# Designing a nanobody against a DUF2141 domain-containing protein

The target, a DUF2141 domain-containing protein from Bacteroidota: MKKLSVILSLIACGLGAQSQDLEVVIKNIQNNKGSILVGLFTSKDSFMKEDFRSEKVKASGSEVIVTFRNLPKGDYAISIIHDEDENGEIDSNLFGIPKEGFGFGNDAMGTFGPPSFDKAKISFMGTKKTEVVNLRYM

The starting nanobody, numbered sequentially like the target: EVQLVESGGGLVQAGGSLGLSCSASGLTFSKYSMGWYRQAPGKQREFVARITKGGSTNYADTVKGRFTISRDNAKNTVYLQMNSLKPEDTAVYYCSSSTVWSGEYWGQGTLVTVSS

Here is the predicted structure of the unmutated complex.
């Protein structure tokens, strides 16, 4: 925002966040190859298919924070992929993005794949919220 | 509601050609990779061809050189041109779509029968 944001860098975890923001803290990042993709889904039918909103951040350190600003009230399932294996020059999504690191809202787990929408969803009440998701690697 | 609707299936003589189409609605087509799969009676569904949102293609070895996948994002349509058809190409052909999240939408399928 302004020069004042520099002065508040020591208390920066809340700086710039607004009451309608969802912060997702992604932990247990086991390598810094590629990117972390975070997706929000609003229904069972769209879950794991078409995100409502998504953010992509470079993998760095052992944890990163992703902020969804101005998020409407509602329930959102969260899915996270650590996309380590990418040909940066060509979109190869159809050849299967490696399932190297993954996570879901509520740290949910499925038996033979992703958890259900209901197990991965959180309620966002229109006030600042932080959700912690721990990545798992196979 | 997302719908994938295949068309163009039918009966064709061995050595002939057939073009399939799959029209998509209820999704942002340009965000999706599109694919064709097939299932012969009593067999598992198998991969045929795939085209990424960027236009890169991949084919099963059994169809390379004979089948061509293409897409028209303005028409929300993916195509499968099938040439030099063989009786073993007889199957129900399914259109699919996916994003990075690995979830898939599927069509109802269109039957292709190749007679000898």
């Amino acid at each position: 925002m302004k020069k004042l944001s520099v002065i508040l860098s020591l208390i920066a975890c809340g700086l710039g966040a607004q009451s309608q923001d969802l912060e997702v803290v992604i932990k247990n990042i086991q390598n810094n190859k590629g990117s972390i993709l975070v997706g929000l889904f609003t229904s069972k039918d769209s879950f794991m298919k078409e995100d409502f909103r998504s953010e992509k951040v470079k993998a760095s350190g052992s944890e990163v924070i992703v902020t969804f600003r101005n998020l409407p009230k509602g329930d959102y399932a969260i899915s996270i992929i650590h996309d380590e294996d990418e040909n940066g020059e060509i979109d190869s999504n159809l050849f299967g993005i490696p399932k190297e690191g993954f996570g879901f809202g509520n740290d949910a787990m499925g038996t033979f794949g992703p958890p259900s929408f209901d197990k991965a969803k959180i309620s966002f009440m229109g006030t600042k919220k932080t959700e912690v998701v721990n990545l798992r690697y196979m | 509601e997302v719908q994938l609707v295949e068309s163009g299936g039918g009966l064709v003589q061995a050595g002939g050609s057939l073009g399939l189409s799959c029209s998509a609605s209820g999704l942002t087509f340009s965000k999706y990779s599109m694919g064709w799969y097939r299932q012969a009676p009593g067999k598992q569904r198998e991969f045929v061809a795939r085209i990424t949102k960027g236009g890169s293609t991949n084919y099963a070895d059994t169809v390379k050189g004979r089948f061509t996948i293409s897409r028209d994002n303005a028409k929300n349509t993916v195509y499968l041109q099938m040439n030099s058809l063989k009786p073993e190409d007889t199957a129900v052909y399914y259109c699919s779509s996916s994003t990075v999240w690995s979830g898939e939408y599927w069509g109802q399928g269109t039957l292709v029968t190749v007679s000898s």

All structures and shifts in binding described here are computed predictions, unconfirmed by measurement.

## Trial 1: Position 101

With W to V at position 101, the binder is predicted to bind less avidly. In the starting design, our first incumbent, this CDR3 tryptophan packs against target strand residues L37, V38, G39, F41, S79, I80 and I81 and loop residue M48, and hydrogen-bonds to D51. The variant has no reliable pose, probably because valine can neither span that surface nor supply the bond.

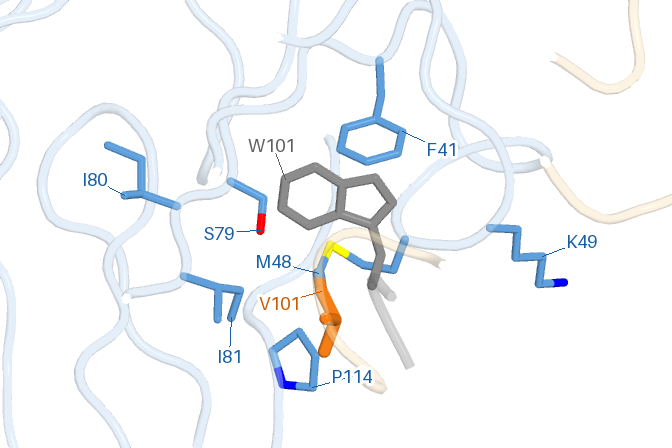
W to V at position 101 near target F41, M48 and I81, with the old side chain gray, the new one orange and target residues blue. Only one of the repeated predictions is pictured each time, with dashes for its possible hydrogen bonds; only those that persist from model to model count as bonds in the text.

## Trial 2: Positions 33 and 100

When S to E at position 33 and V to G at position 100 are modeled, the complex is destabilized. Binder S33 has no steady contact, whereas V100 rests against target L37. Losing that hydrophobic contact could explain why no dependable pose emerges, though the added charge may also contribute.

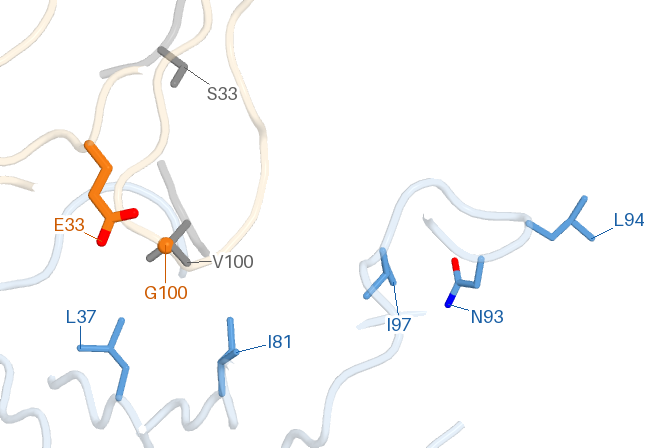
S to E at position 33 and V to G at position 100, with target L37, I81 and L94.

## Trial 3: Positions 32 and 105

Under evaluation are Y to V at position 32 and Y to F at position 105, and the predicted binding is looser than the incumbent's. Binder Y32 hydrogen-bonds to target E50, and Y105 lies against target K49. The variant's placement is uncertain. Phenylalanine keeps the ring, so losing the bond to E50 is the more obvious suspect.

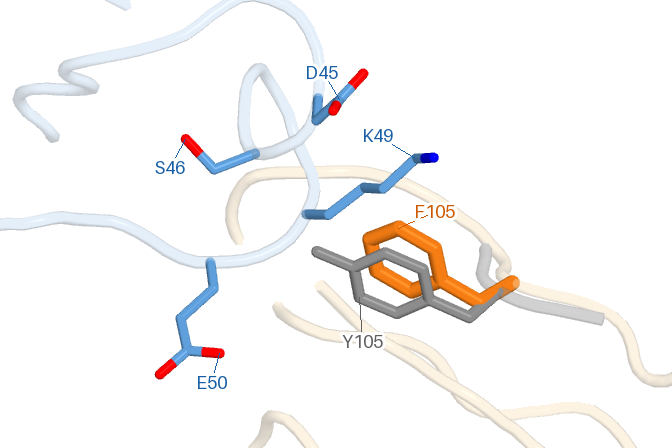
Y to F at position 105, laid onto the incumbent's pose near target K49 and E50.

## Trial 4: Positions 54 and 105

With G to E at position 54 and Y to P at position 105, the binder is expected to hold the target less firmly. Binder G54, in CDR2, has no consistent contact. Proline removes the ring that meets target K49 and constrains the backbone, but without a credible pose neither change can be singled out.

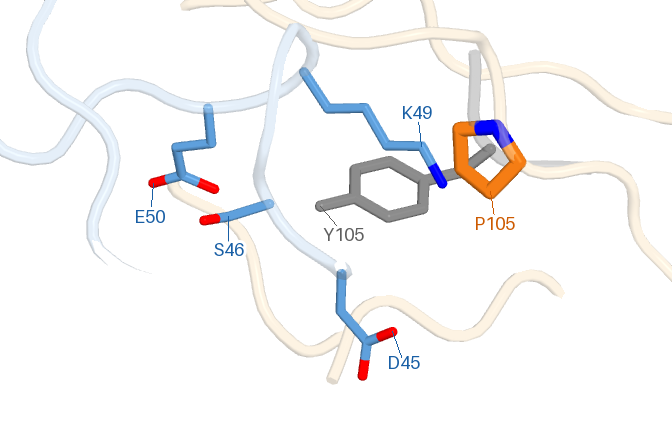
Y to P at position 105, laid onto the incumbent's pose near target S46 and K49.

## Trial 5: Positions 53 and 101

Modeling K to S at position 53 with W to F at position 101 gives a less stable complex. Binder K53 does not regularly touch the target. Phenylalanine is aromatic but smaller than tryptophan and lacks an NH to donate to target D51. No clear binding mode appears, suggesting that aromaticity alone may be insufficient.

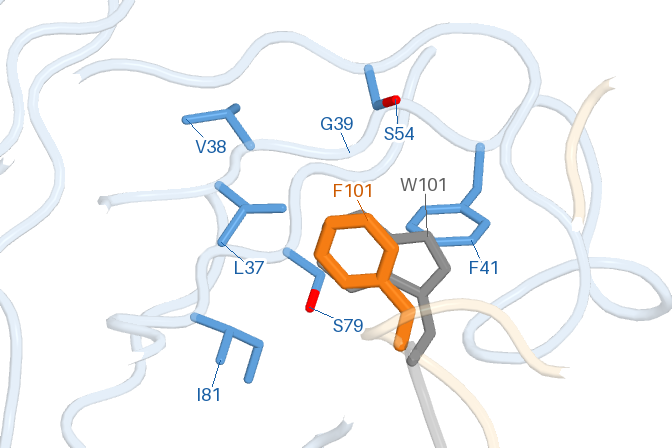
W to F at position 101, with target L37, G39, F41 and I81.

## Trial 6: Positions 50 and 103

The changes are R to Q at position 50 and G to S at position 103, and the result is a looser predicted binder. Binder R50 has no lasting contact, while G103 forms a backbone-to-backbone hydrogen bond with target M48. Serine might disturb that arrangement, but the variant's pose is too uncertain to tell.

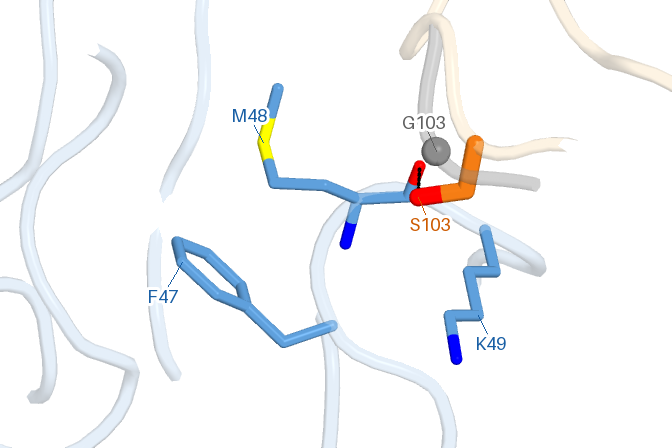
G to S at position 103, with target F47, M48 and K49.

## Trial 7: Position 32

With Y to I at position 32, the binder is expected to bind less avidly. Isoleucine cannot reproduce tyrosine's hydrogen bond to target E50, and the model finds no trustworthy pose. Together with trial 3, this suggests that a branched aliphatic side chain suits this charged loop poorly.

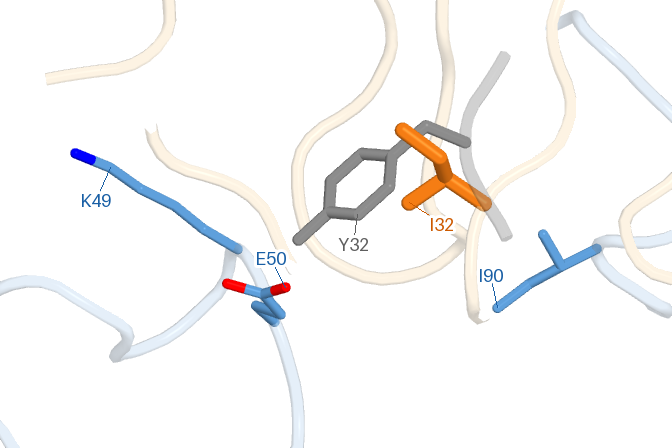
Y to I at position 32, with target K49, E50 and I90.

## Trial 8: Positions 99 and 103

When T to G at position 99 and G to P at position 103 are modeled, the complex loses stability. Binder T99 hydrogen-bonds to the backbone of target K49, and G103 to that of M48. Glycine has no hydroxyl and proline no backbone NH, so both links are at risk, and the docking becomes uncertain. The starting design remains the incumbent.

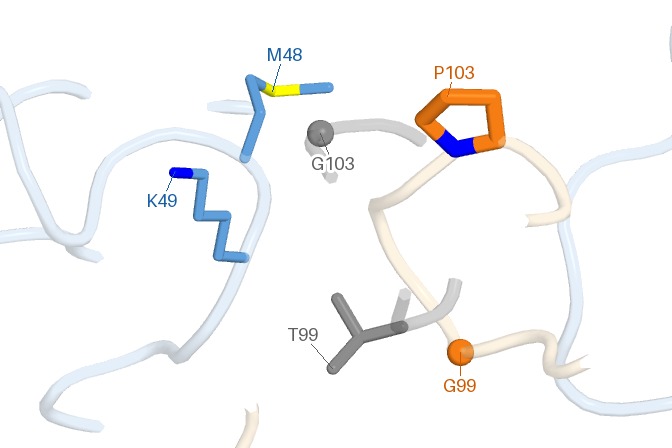
T to G at position 99 and G to P at position 103, with target M48 and K49.

## Trial 9: Position 33

The change is S to T at position 33, and the predicted binding is tighter than the incumbent's. Threonine hydrogen-bonds to target E89, where serine had no steady partner; its methyl group may help orient the hydroxyl.

The pose also shifts. In CDR1, T28 gains backbone and side-chain hydrogen bonds to target E50, and K31 bonds to the backbone of target D51. Binder G103 and Y105 lose their contacts with target M48 and K49, respectively. The benefit may come from this whole rearrangement, and the variant becomes the incumbent.

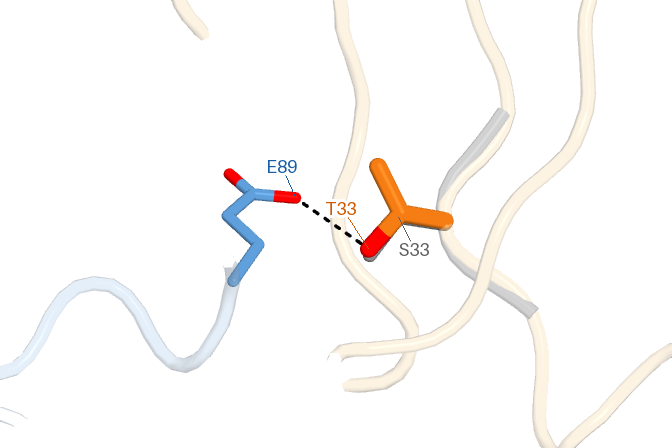
S to T at position 33 beside target E89, with the old binder laid onto the new pose.

## Trial 10: Positions 33 and 99

With T to S at position 33 and T to V at position 99, the binder is predicted to bind far less avidly. The first change undoes the gain of trial 9. The second keeps threonine's shape but removes the hydroxyl available to target K49's backbone. No convincing pose remains, and the incumbent stands.

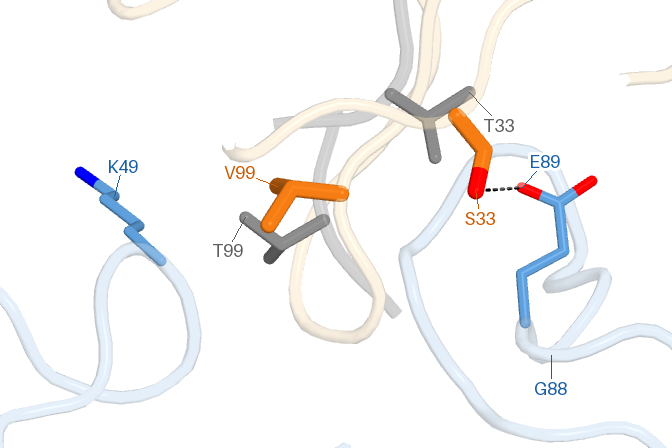
T to S at position 33 and T to V at position 99, with target K49 and E89.

## Trial 11: Positions 99 and 102

When T to G at position 99 and S to T at position 102 are modeled, the complex is strongly destabilized. Binder S102 only grazes target M48 and K49; in a shifted pose, T102 packs against K49 and hydrogen-bonds through its backbone to target N93. However, position 99 loses its bond to K49, and binder W101 loses target I80. The new contacts apparently do not compensate.

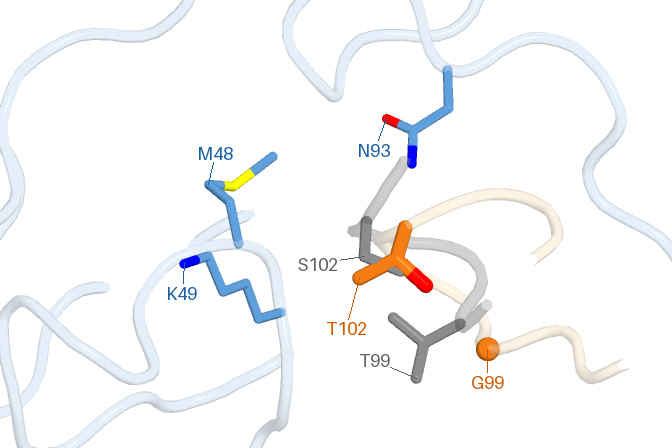
T to G at position 99 and S to T at position 102, with target M48, K49 and N93.

## Trial 12: Positions 52 and 103

Here T to S at position 52 accompanies G to P at position 103, giving a tighter predicted binder. Position 52 loses a marginal contact with target N87, and P103 just brushes target M48. As the pose moves, binder K31 loses a salt bridge to target D51, and W101 loses target I80.

These contacts do not explain the gain. Proline may stiffen CDR3, and unlike in trial 8, T99 is retained and the bond to M48 is already gone. Both changes carry forward.

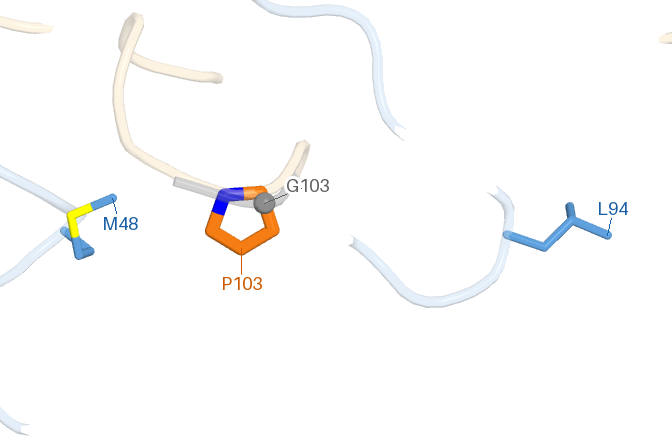
G to P at position 103, with target M48 and L94.

## Trial 13: Positions 32 and 98

With Y to W at position 32 and S to K at position 98, the binder is predicted to bind more avidly. Like tyrosine, tryptophan packs against and hydrogen-bonds to target E50, but its larger ring also reaches target K49. Binder S98 has no steady contact, whereas the longer K98 hydrogen-bonds to the backbone of target D91. Either could account for the gain, and both join the incumbent.

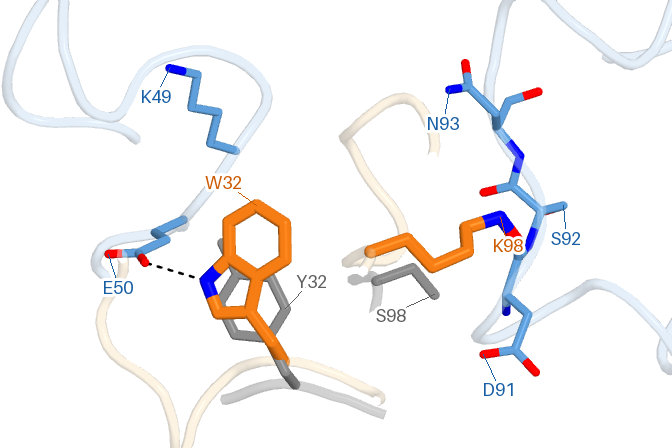
Y to W at position 32 and S to K at position 98, with target K49, E50 and D91.

## Trial 14: Position 103

Modeling P to G at position 103 greatly destabilizes the complex. The incumbent's proline only skims target N93. Glycine restores the backbone bond to target M48, and in the shifted pose binder K31 packs against target E50 and forms a salt bridge with D51, while binder W32 loses its packing against E50. This isolated reversal supports keeping proline, perhaps because loop shape matters more than the added bonds.

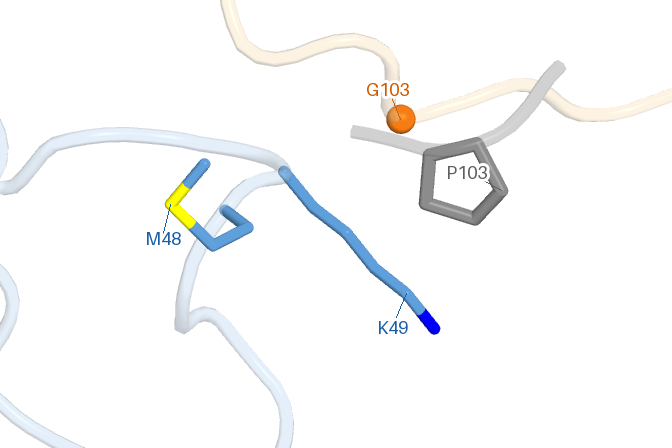
P to G at position 103 near target M48 and K49, with the old binder laid onto the new pose.

## Trial 15: Positions 98 and 102

The changes are K to G at position 98 and S to T at position 102, and the predicted binding is far looser. Glycine removes the side chain that reaches target D91, while threonine adds bulk beside target M48 and K49. No pose is well supported. T102 also features in trial 11, so the loss cannot be assigned to lysine's removal alone.

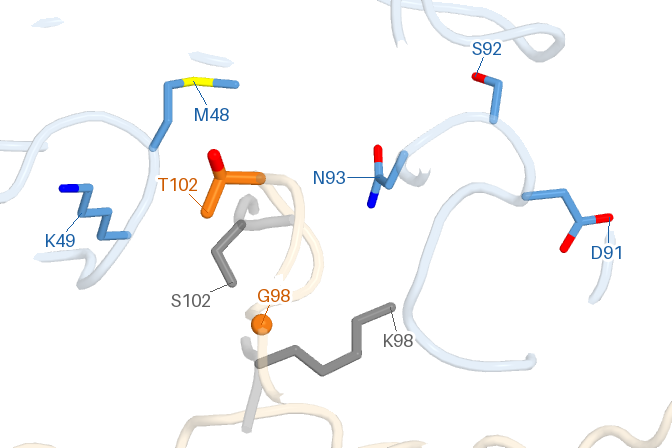
K to G at position 98 and S to T at position 102, with target M48, K49 and D91.

## Trial 16: Position 27

With L to R at position 27, the binder is expected to bind much less avidly. Leucine makes only glancing contact with target E50. Arginine might seem a natural partner for that acid, yet no reliable pose results. The contacts leave this unexplained; leucine may help support CDR1.

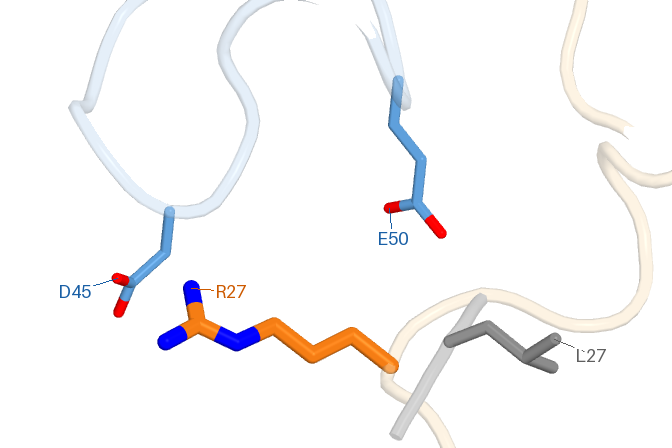
L to R at position 27, laid onto the incumbent's pose near target D45 and E50.

## What the predictions favor

The best design comes from trial 13 and carries W32, T33, S52, K98 and P103. It has a confidently modeled interface and is predicted to bind far better than the start.

Its sequence: EVQLVESGGGLVQAGGSLGLSCSASGLTFSKWTMGWYRQAPGKQREFVARISKGGSTNYADTVKGRFTISRDNAKNTVYLQMNSLKPEDTAVYYCSSKTVWSPEYWGQGTLVTVSS

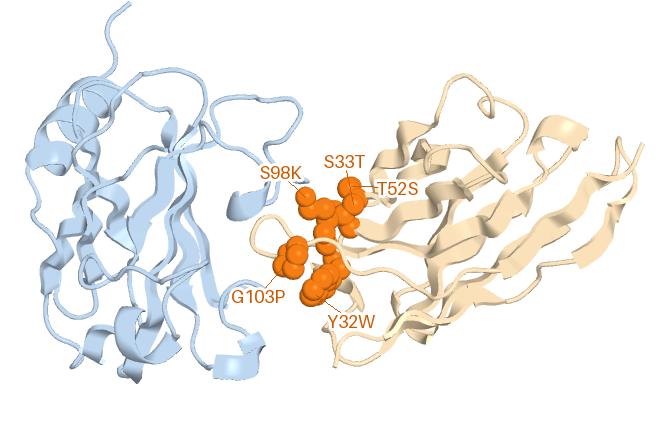
The final complex, with the target pale blue, the binder pale orange and the changed side chains as orange spheres.

The predictions favor a large aromatic hydrogen-bond donor, W101, covering the target's strands and bonding to D51, with hydrophobic V100 against target L37. The target's K49–D51 loop suits hydrogen-bonding partners: binder T28, K31, T99 and an aromatic donor at position 32. Binder K98 adds a link to target D91's backbone. Threonine at 33 and proline at 103 are also favored, perhaps for positioning the loops, since neither makes a firm contact in the final model.

Avoid smaller side chains at 101, aliphatic ones at 32, arginine at 27 and, in the final design, glycine at 103. Removing the hydroxyl at 99 or placing threonine at 102 also looks unfavorable, although each is tested only alongside another change.